# A nanobody against a Methylobacterium CdiI immunity protein domain

A surface that mixes carboxylates with hydrocarbon poses a chemical problem: a partner must cover the oily groups without stranding the charged ones away from water. Such a site, spread over helices and loops, was presented by the target here, a CdiI immunity protein domain-containing protein from Methylobacterium.

Target sequence: MKPSPEFEKFGIRFIQDLDTVASNDEEIYNFVLKHFLGEERVRLRDFIDHALREASDSELLQLWGSVDADIYFPTAADLRAMLTGARDRL

Starting nanobody: QVQLVETGGGLVQAGGSLRLSCATSGFFFLFSIGGWYRQAPGKERELVASITSGGTPEYADSVKGRFTISRDNAKNTISLEMNSLKPDDTAVYYCNIKLRTKRGRENWGQGTQVTVSS

In silico complex, binder last:
Amino acid sequence: MKPSPEFEKFGIRFIQDLDTVASNDEEIYNFVLKHFLGEERVRLRDFIDHALREASDSELLQLWGSVDADIYFPTAADLRAMLTGARDRL
Amino acid sequence: QVQLVETGGGLVQAGGSLRLSCATSGFFFLFSIGGWYRQAPGKERELVASITSGGTPEYADSVKGRFTISRDNAKNTISLEMNSLKPDDTAVYYCNIKLRTKRGRENWGQGTQVTVSS
């Protein structure tokens, strides 16, 4: 599964020093999602929902590995929890 | 300003049980790995147990089957249930939170003393 442009933009927001701009999970999502407006927001939500429904665990981990994010997830369950949290806020 | 507070330490006889708790403020459960470490006098700090956001635990061989790590996302806590305690378990126990990044900051509590008498 190839990342959409919006998913690539989303991945870049997961910077090395998230703890300097956020103090909890909710503030991380605010930081990561704040620039997704209008159609971009809808396209990001739809891509994440599609990935959660259609990608295998291996495909999902490969998808995340393909974007330029500084945060890693050791298991697909961890990644699915993060992506579900993002989708539900979009 | 992430803060970690360990509680639940104390003196217990061999074979006894304790539950340690780590309360956090400003905590990143989805983006970090939580864990418990211990340090006995004259020894290096060692990993006891860790747990991911998905709830997958890992244990040091010396505590497998006796200790259980858990987390409660609603209460922002990480707990360590310690059963069948041995004198060799005597140490200061530390809670730790680590962001899952290359340069992630470690957040340590002040530690809680566990003493197991024979």

Residues were numbered sequentially along each chain, without an antibody numbering scheme. All structures and effects on binding were computed, reflecting a model's judgment of the interface rather than any measurement. Each variant was made from, and compared with, the best design so far, called the incumbent.

At the outset, the nanobody's first binding loop, CDR1, lay against target S23, D25 and a hydrophobic patch around I28 and F73. CDR2 met target D78, while CDR3 spanned target Q16, D19 and the loop bearing Y72.

1. The first variant combined G to D at position 26 and F to L at position 28, in CDR1, with T to I at position 101 in CDR3. It was predicted to bind more weakly. Previously F28 had rested on target D19, A22 to N24 and I28, and T101 had hydrogen-bonded to target Q16, which an isoleucine side chain cannot do. The variant could not be placed reliably, so its contacts were unknown.

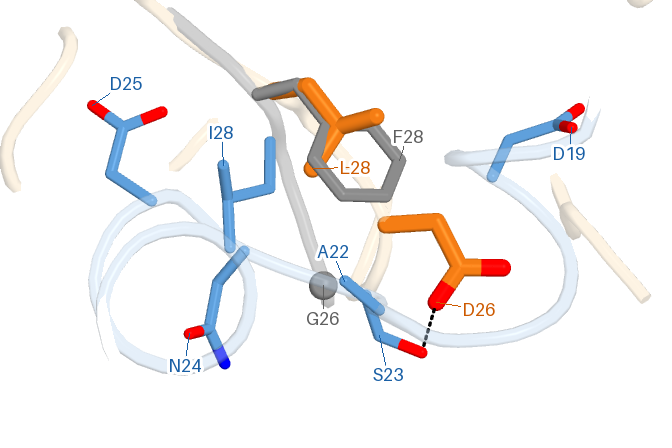
G to D at position 26 and F to L at position 28 near target S23, N24 and I28, with old side chains gray, new ones orange and target residues blue. Dashes in these pictures mark polar contacts in a single prediction; some don't hold up in repeat predictions, and the text doesn't count them.

2. F to K at position 28, R to K at position 103 and R to Y at position 105 gave a poorer predicted binder. Again the binding geometry was uncertain. Tyrosine could not preserve the salt bridge from CDR3's R105 to target D19, a plausible cost, although no mutation was isolated.

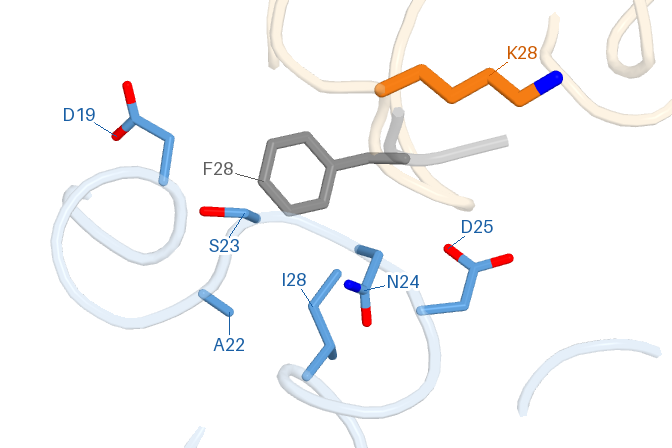
F to K at position 28, beside target D19, N24 and I28.

3. Alone, R to K at position 103 left predicted binding essentially unchanged, and the starting design stayed. Lysine kept the charge and the contact with target Q16, adding a backbone hydrogen bond to it. This mutation was therefore an unlikely sole cause of the preceding loss.

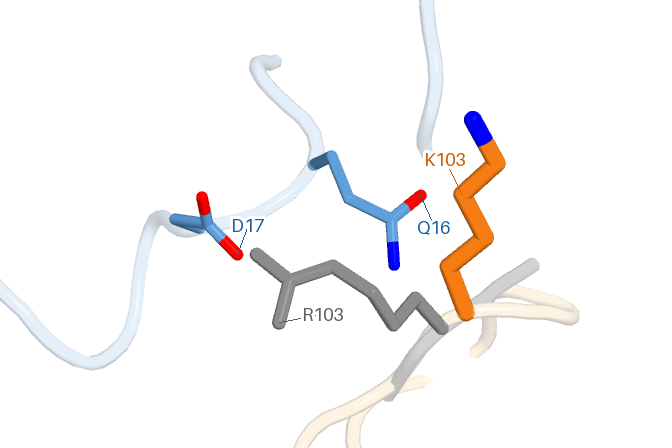
R to K at position 103, with target Q16 and D17.

4. L to I at position 30, S to A at position 53, L to F at position 99 and R to N at position 100 were together predicted to stabilize the complex, making a new incumbent. F99 put a larger hydrophobic surface against target D19, and N100 kept the main-chain hydrogen bond to target Y72 while leaving P74. Positions 30 and 53 lost hydrogen bonds to target D25 and D78, respectively, so the contacts offered no simple explanation for the gain.

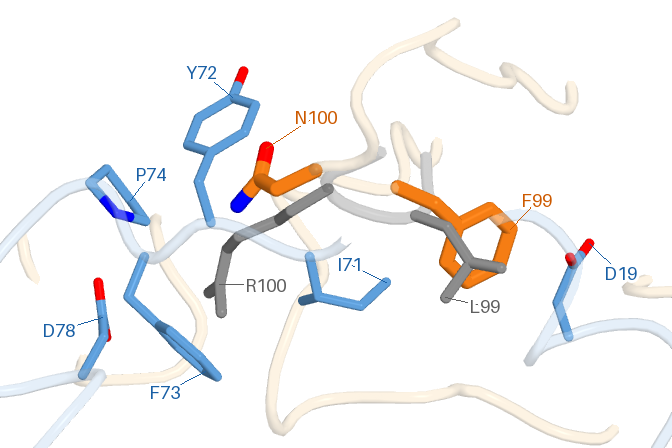
L to F at position 99 and R to N at position 100, near target D19, Y72 and P74.

5. In CDR1, F to R at position 29, I to R at position 30 and F to I at position 31 were predicted to weaken binding. No dependable arrangement emerged. I30 had touched target D25 and Y29, and F31 had lain among target L18, I28, I71 and F73. Arginines might seem suited to an acidic surface, but here they may have brought charge too close to hydrocarbon.

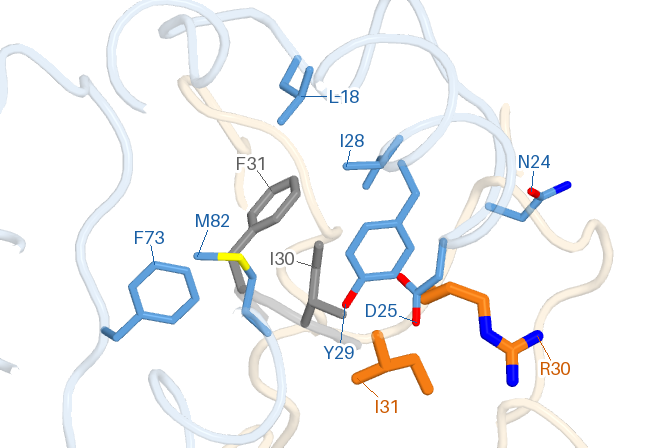
I to R at position 30 and F to I at position 31, laid onto the earlier design's pose near target D25, I28 and F73.

6. With T to S at position 101, the nanobody was predicted to bind more tightly, and the mutation was kept. Serine retained the hydrogen bond to target Q16 but shed threonine's close contacts with Q16 and I71. The neighboring binder residue N100 gained a hydrogen bond to the backbone of target Y72, suggesting that losing a methyl group let CDR3 settle.

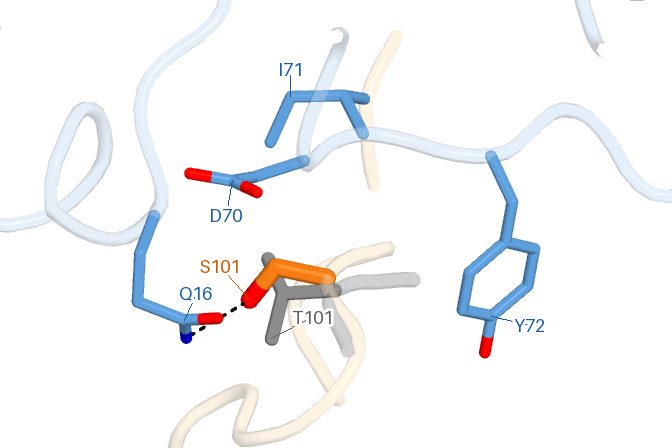
T to S at position 101, between target Q16 and I71.

7. Reverting F to L at position 99 was predicted to destabilize the complex. In the incumbent, the ring reached target L18, D19, I28 and I71; leucine reached only D19 and I71, and the new bond from N100 disappeared. This isolated phenylalanine as a contributor, probably through fuller coverage of the hydrophobic patch.

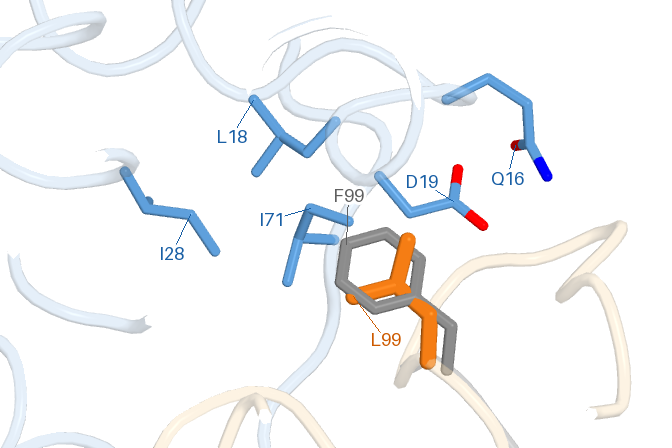
F to L at position 99, among target L18, D19, I28 and I71.

8. The variant carrying F to H at position 27, F to A at position 28 and F to N at position 99 was a poorer predicted binder. H27 formed a main-chain hydrogen bond with target S23, and A28 touched target N24 and I28. N99 hydrogen-bonded to target D19 but abandoned L18, I28 and I71, an exchange that may not have repaid the lost burial.

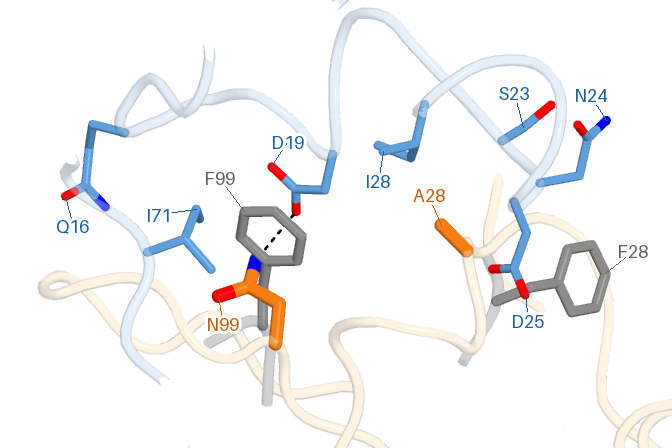
F to A at position 28 and F to N at position 99, near target D19, N24 and I28.

9. Weaker binding was predicted for S to L at position 101. Leucine leaned on target Q16 and I71 but could not hydrogen-bond to Q16 as serine had. Although binder K102 picked up contacts with target A69 and D70, the position seemed to prefer a small hydroxyl-bearing side chain to hydrophobic bulk.

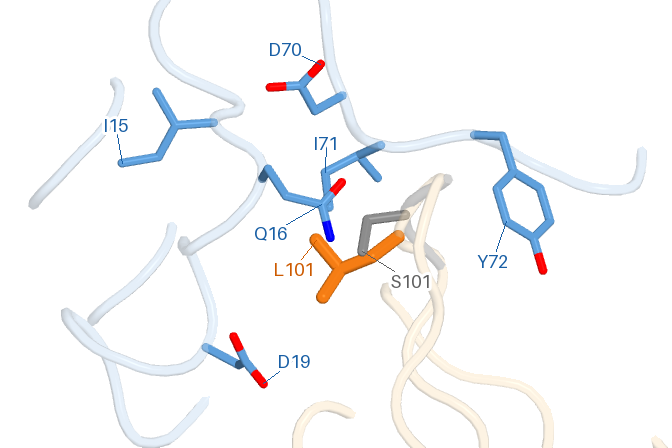
S to L at position 101, beside target Q16 and I71.

10. G to A at position 54, in CDR2, produced a better predicted binder and the next incumbent. The backbone hydrogen bond to target D78 survived, the residue now nestled against target A77 and D78, and binder A53 gained its own backbone bond to D78. The methyl group probably filled a small space while steadying the turn.

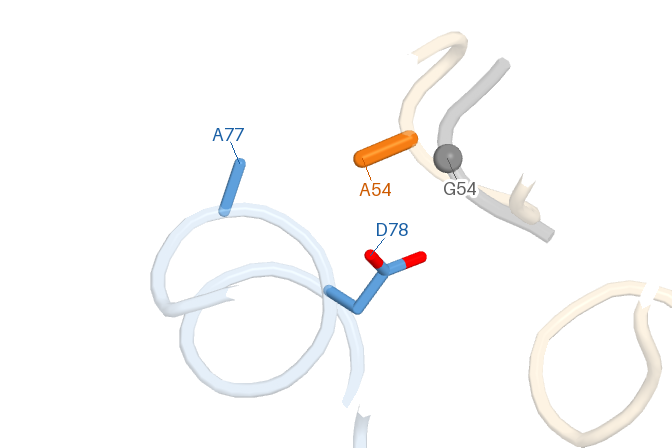
G to A at position 54, against target A77 and D78.

11. F to S at position 28 made no clear difference to predicted binding and was not retained. Serine gave up the ring's contacts with target D19 and A22 to N24, still touched target I28, and hydrogen-bonded to target D25. A broad aromatic contact was apparently replaceable by a well-placed hydroxyl.

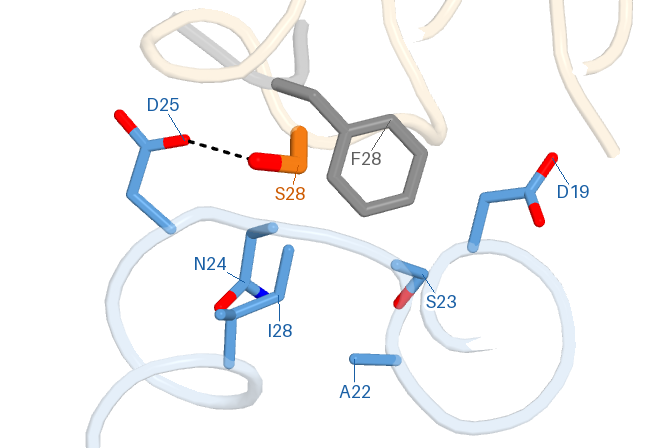
F to S at position 28, near target N24, D25 and I28.

12. F to V at position 28, K to Y at position 98, F to W at position 99 and S to I at position 101 were jointly predicted to destabilize the complex. V28 covered less of the target, and Y98 found no consistent partner. W99 hydrogen-bonded to target D19 but left L18 and I71, while I101 forfeited serine's hydrogen bonds to target Q16. Either CDR3 loss could have mattered.

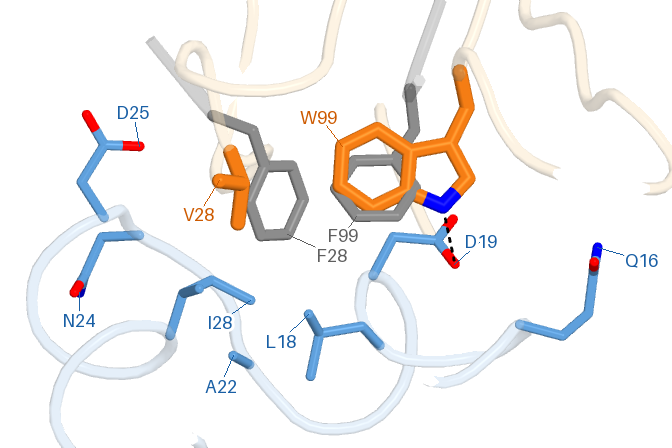
F to V at position 28 and F to W at position 99, near target L18, D19 and I28.

13. Combining F to H at position 31, F to K at position 99 and G to S at position 104 gave a far poorer predicted binder. Its placement on the target was unresolved. G104 had only grazed target Q16 and D19, but both phenylalanines had covered the hydrophobic patch, so making them polar together was the likeliest cause.

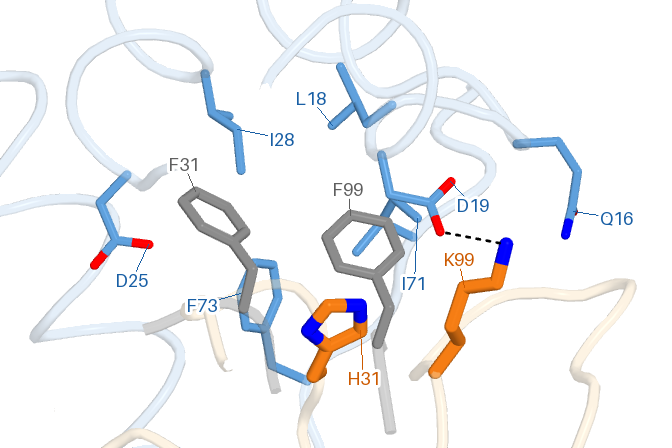
F to H at position 31 and F to K at position 99, near target L18, I28, I71 and F73.

14. T to V at position 56, in CDR2, was neutral for predicted binding, and the incumbent stood. These similarly shaped residues both touched target T75, so the binder's hydroxyl appeared dispensable.

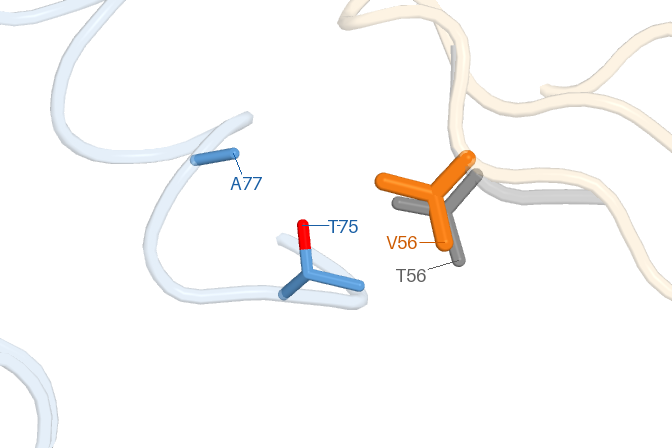
T to V at position 56, with target T75 and A77.

15. After F to N at position 31, the nanobody was predicted to bind more weakly. Phenylalanine had touched target F14, D25, I28, F73 and M82; asparagine met only I71 and F73, and binder F28 lost part of its footing. An amide was probably a poor occupant of this oily site, where burial would cost it water.

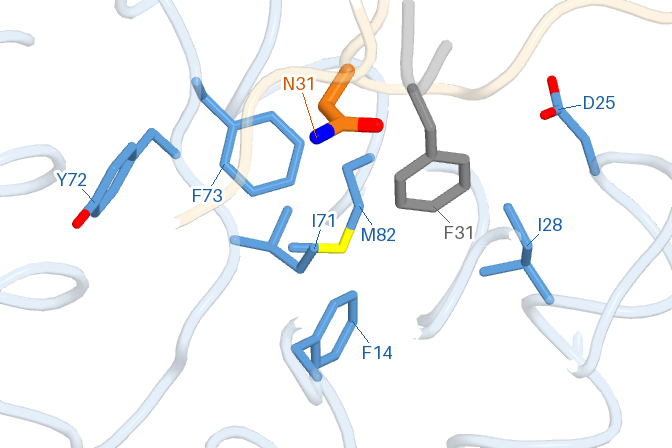
F to N at position 31, among target F14, I28, F73 and M82.

16. F to S at position 28, F to P at position 29 and F to L at position 31 were predicted to make binding much tighter, and all were carried forward. S28 hydrogen-bonded to target D25, P29 replaced a backbone hydrogen bond to D25 with close contact, and L31 sat against target I28, I71 and F73. Binder F27 gained a main-chain bond to target S23. Proline may have stiffened the loop while leucine preserved hydrophobic cover. S28 alone had been neutral, which pointed to the other mutations or to cooperation among them.

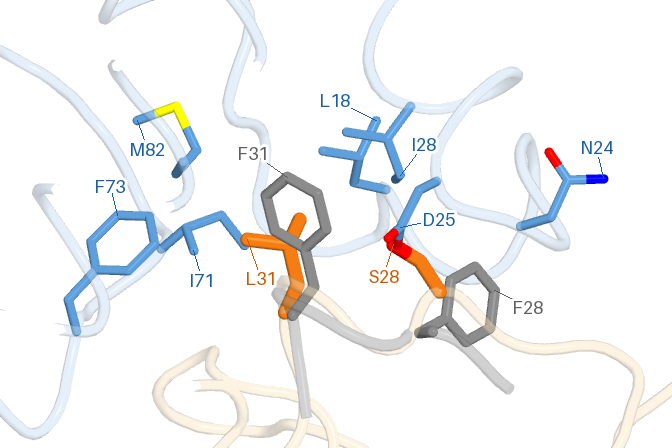
F to S at position 28 and F to L at position 31, near target D25, I28, I71 and F73.

17. Predicted binding held steady with T to H at position 56, which was not adopted. Histidine touched target T75 just as threonine and valine had, suggesting a tolerant edge of the interface.

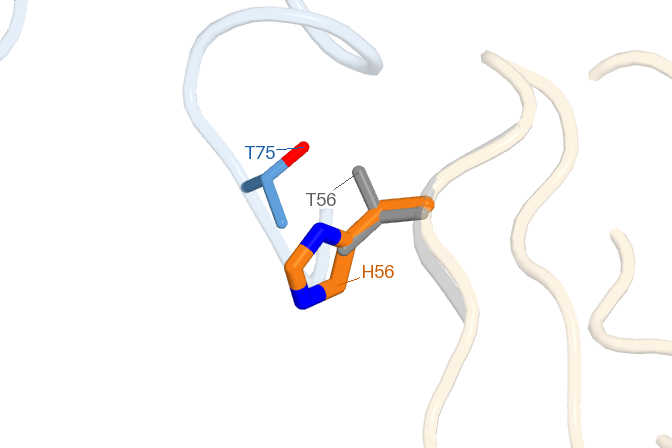
T to H at position 56, beside target T75.

18. G to A at position 26, F to I at position 27, S to T at position 28 and S to N at position 101 yielded a poorer predicted binder. A26 remained marginal, I27 lost the main-chain bond to target S23, and T28 lost the bond to target D25. N101 still bonded to the backbone of target Q16 but traded its other bond there for one to D19. Even conservative mutations could evidently disturb hydrogen-bond geometry, though their individual costs were unknown.

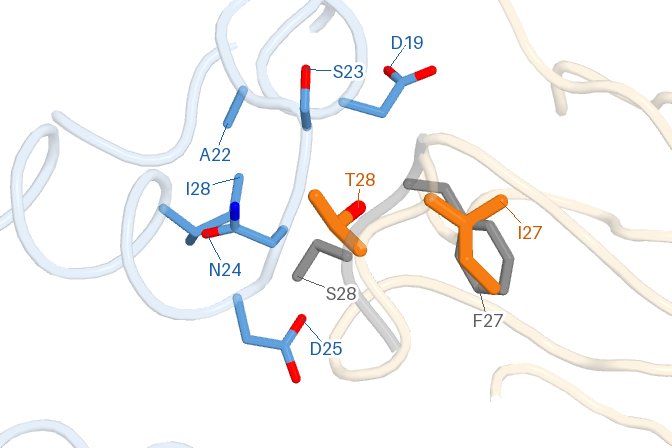
F to I at position 27 and S to T at position 28, near target S23, N24 and D25.

19. P to T at position 57, N to L at position 100, K to R at position 102 and R to D at position 103 left predicted binding about the same, and none was kept. Position 57 stayed clear of the target. L100 preserved the main-chain bond to target Y72, lost asparagine's additional one, and touched F73 and P74. R102 hydrogen-bonded to target Y72, while D103 drew back from Q16. Gains and losses may have cancelled.

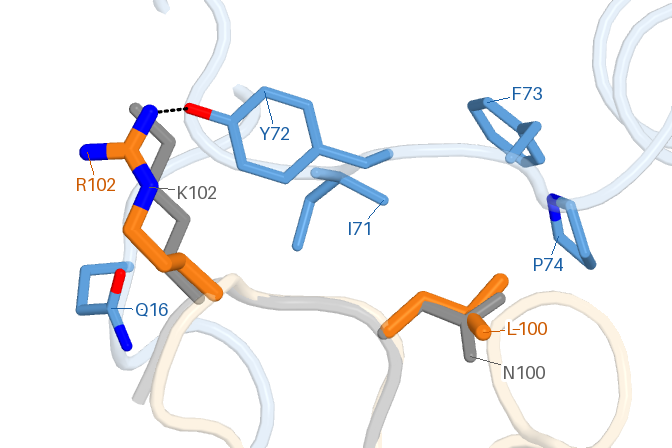
N to L at position 100 and K to R at position 102, near target Y72, F73 and P74.

The best design overall was variant 16, a far better predicted binder than the start, with a confidently modelled interface. It accumulated the mutations of variants 4, 6, 10 and 16.

Final nanobody: QVQLVETGGGLVQAGGSLRLSCATSGFSPILSIGGWYRQAPGKERELVASITAAGTPEYADSVKGRFTISRDNAKNTISLEMNSLKPDDTAVYYCNIKFNSKRGRENWGQGTQVTVSS

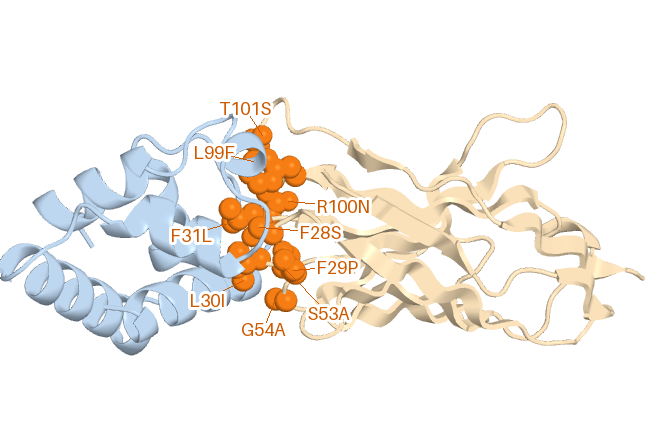
The whole final complex, with the target pale blue, the binder pale orange and side chains differing from the start as orange spheres.

For this target, the predictions favored hydrophobic cover flanked by small residues that hydrogen-bond. Binder positions 31 and 99 covered the patch formed by target L18, I28, I71 and F73. Phenylalanine was preferred at 99, and leucine served at 31 alongside S28, P29 and I30, which all met target D25. Serine was favored at 101 for target Q16, and alanine at 54, where the CDR2 backbone engaged target D78. The best design also kept main-chain bonds from F27 to target S23 and from N100 to target Y72, along with the salt bridge from R105 to target D19. Positions 56 and 103 tolerated change. The predictions argued against polar or charged residues at 31 and 99, hydrophobic bulk at 101 and, less certainly, added positive charge in CDR1, despite the acidic residues nearby.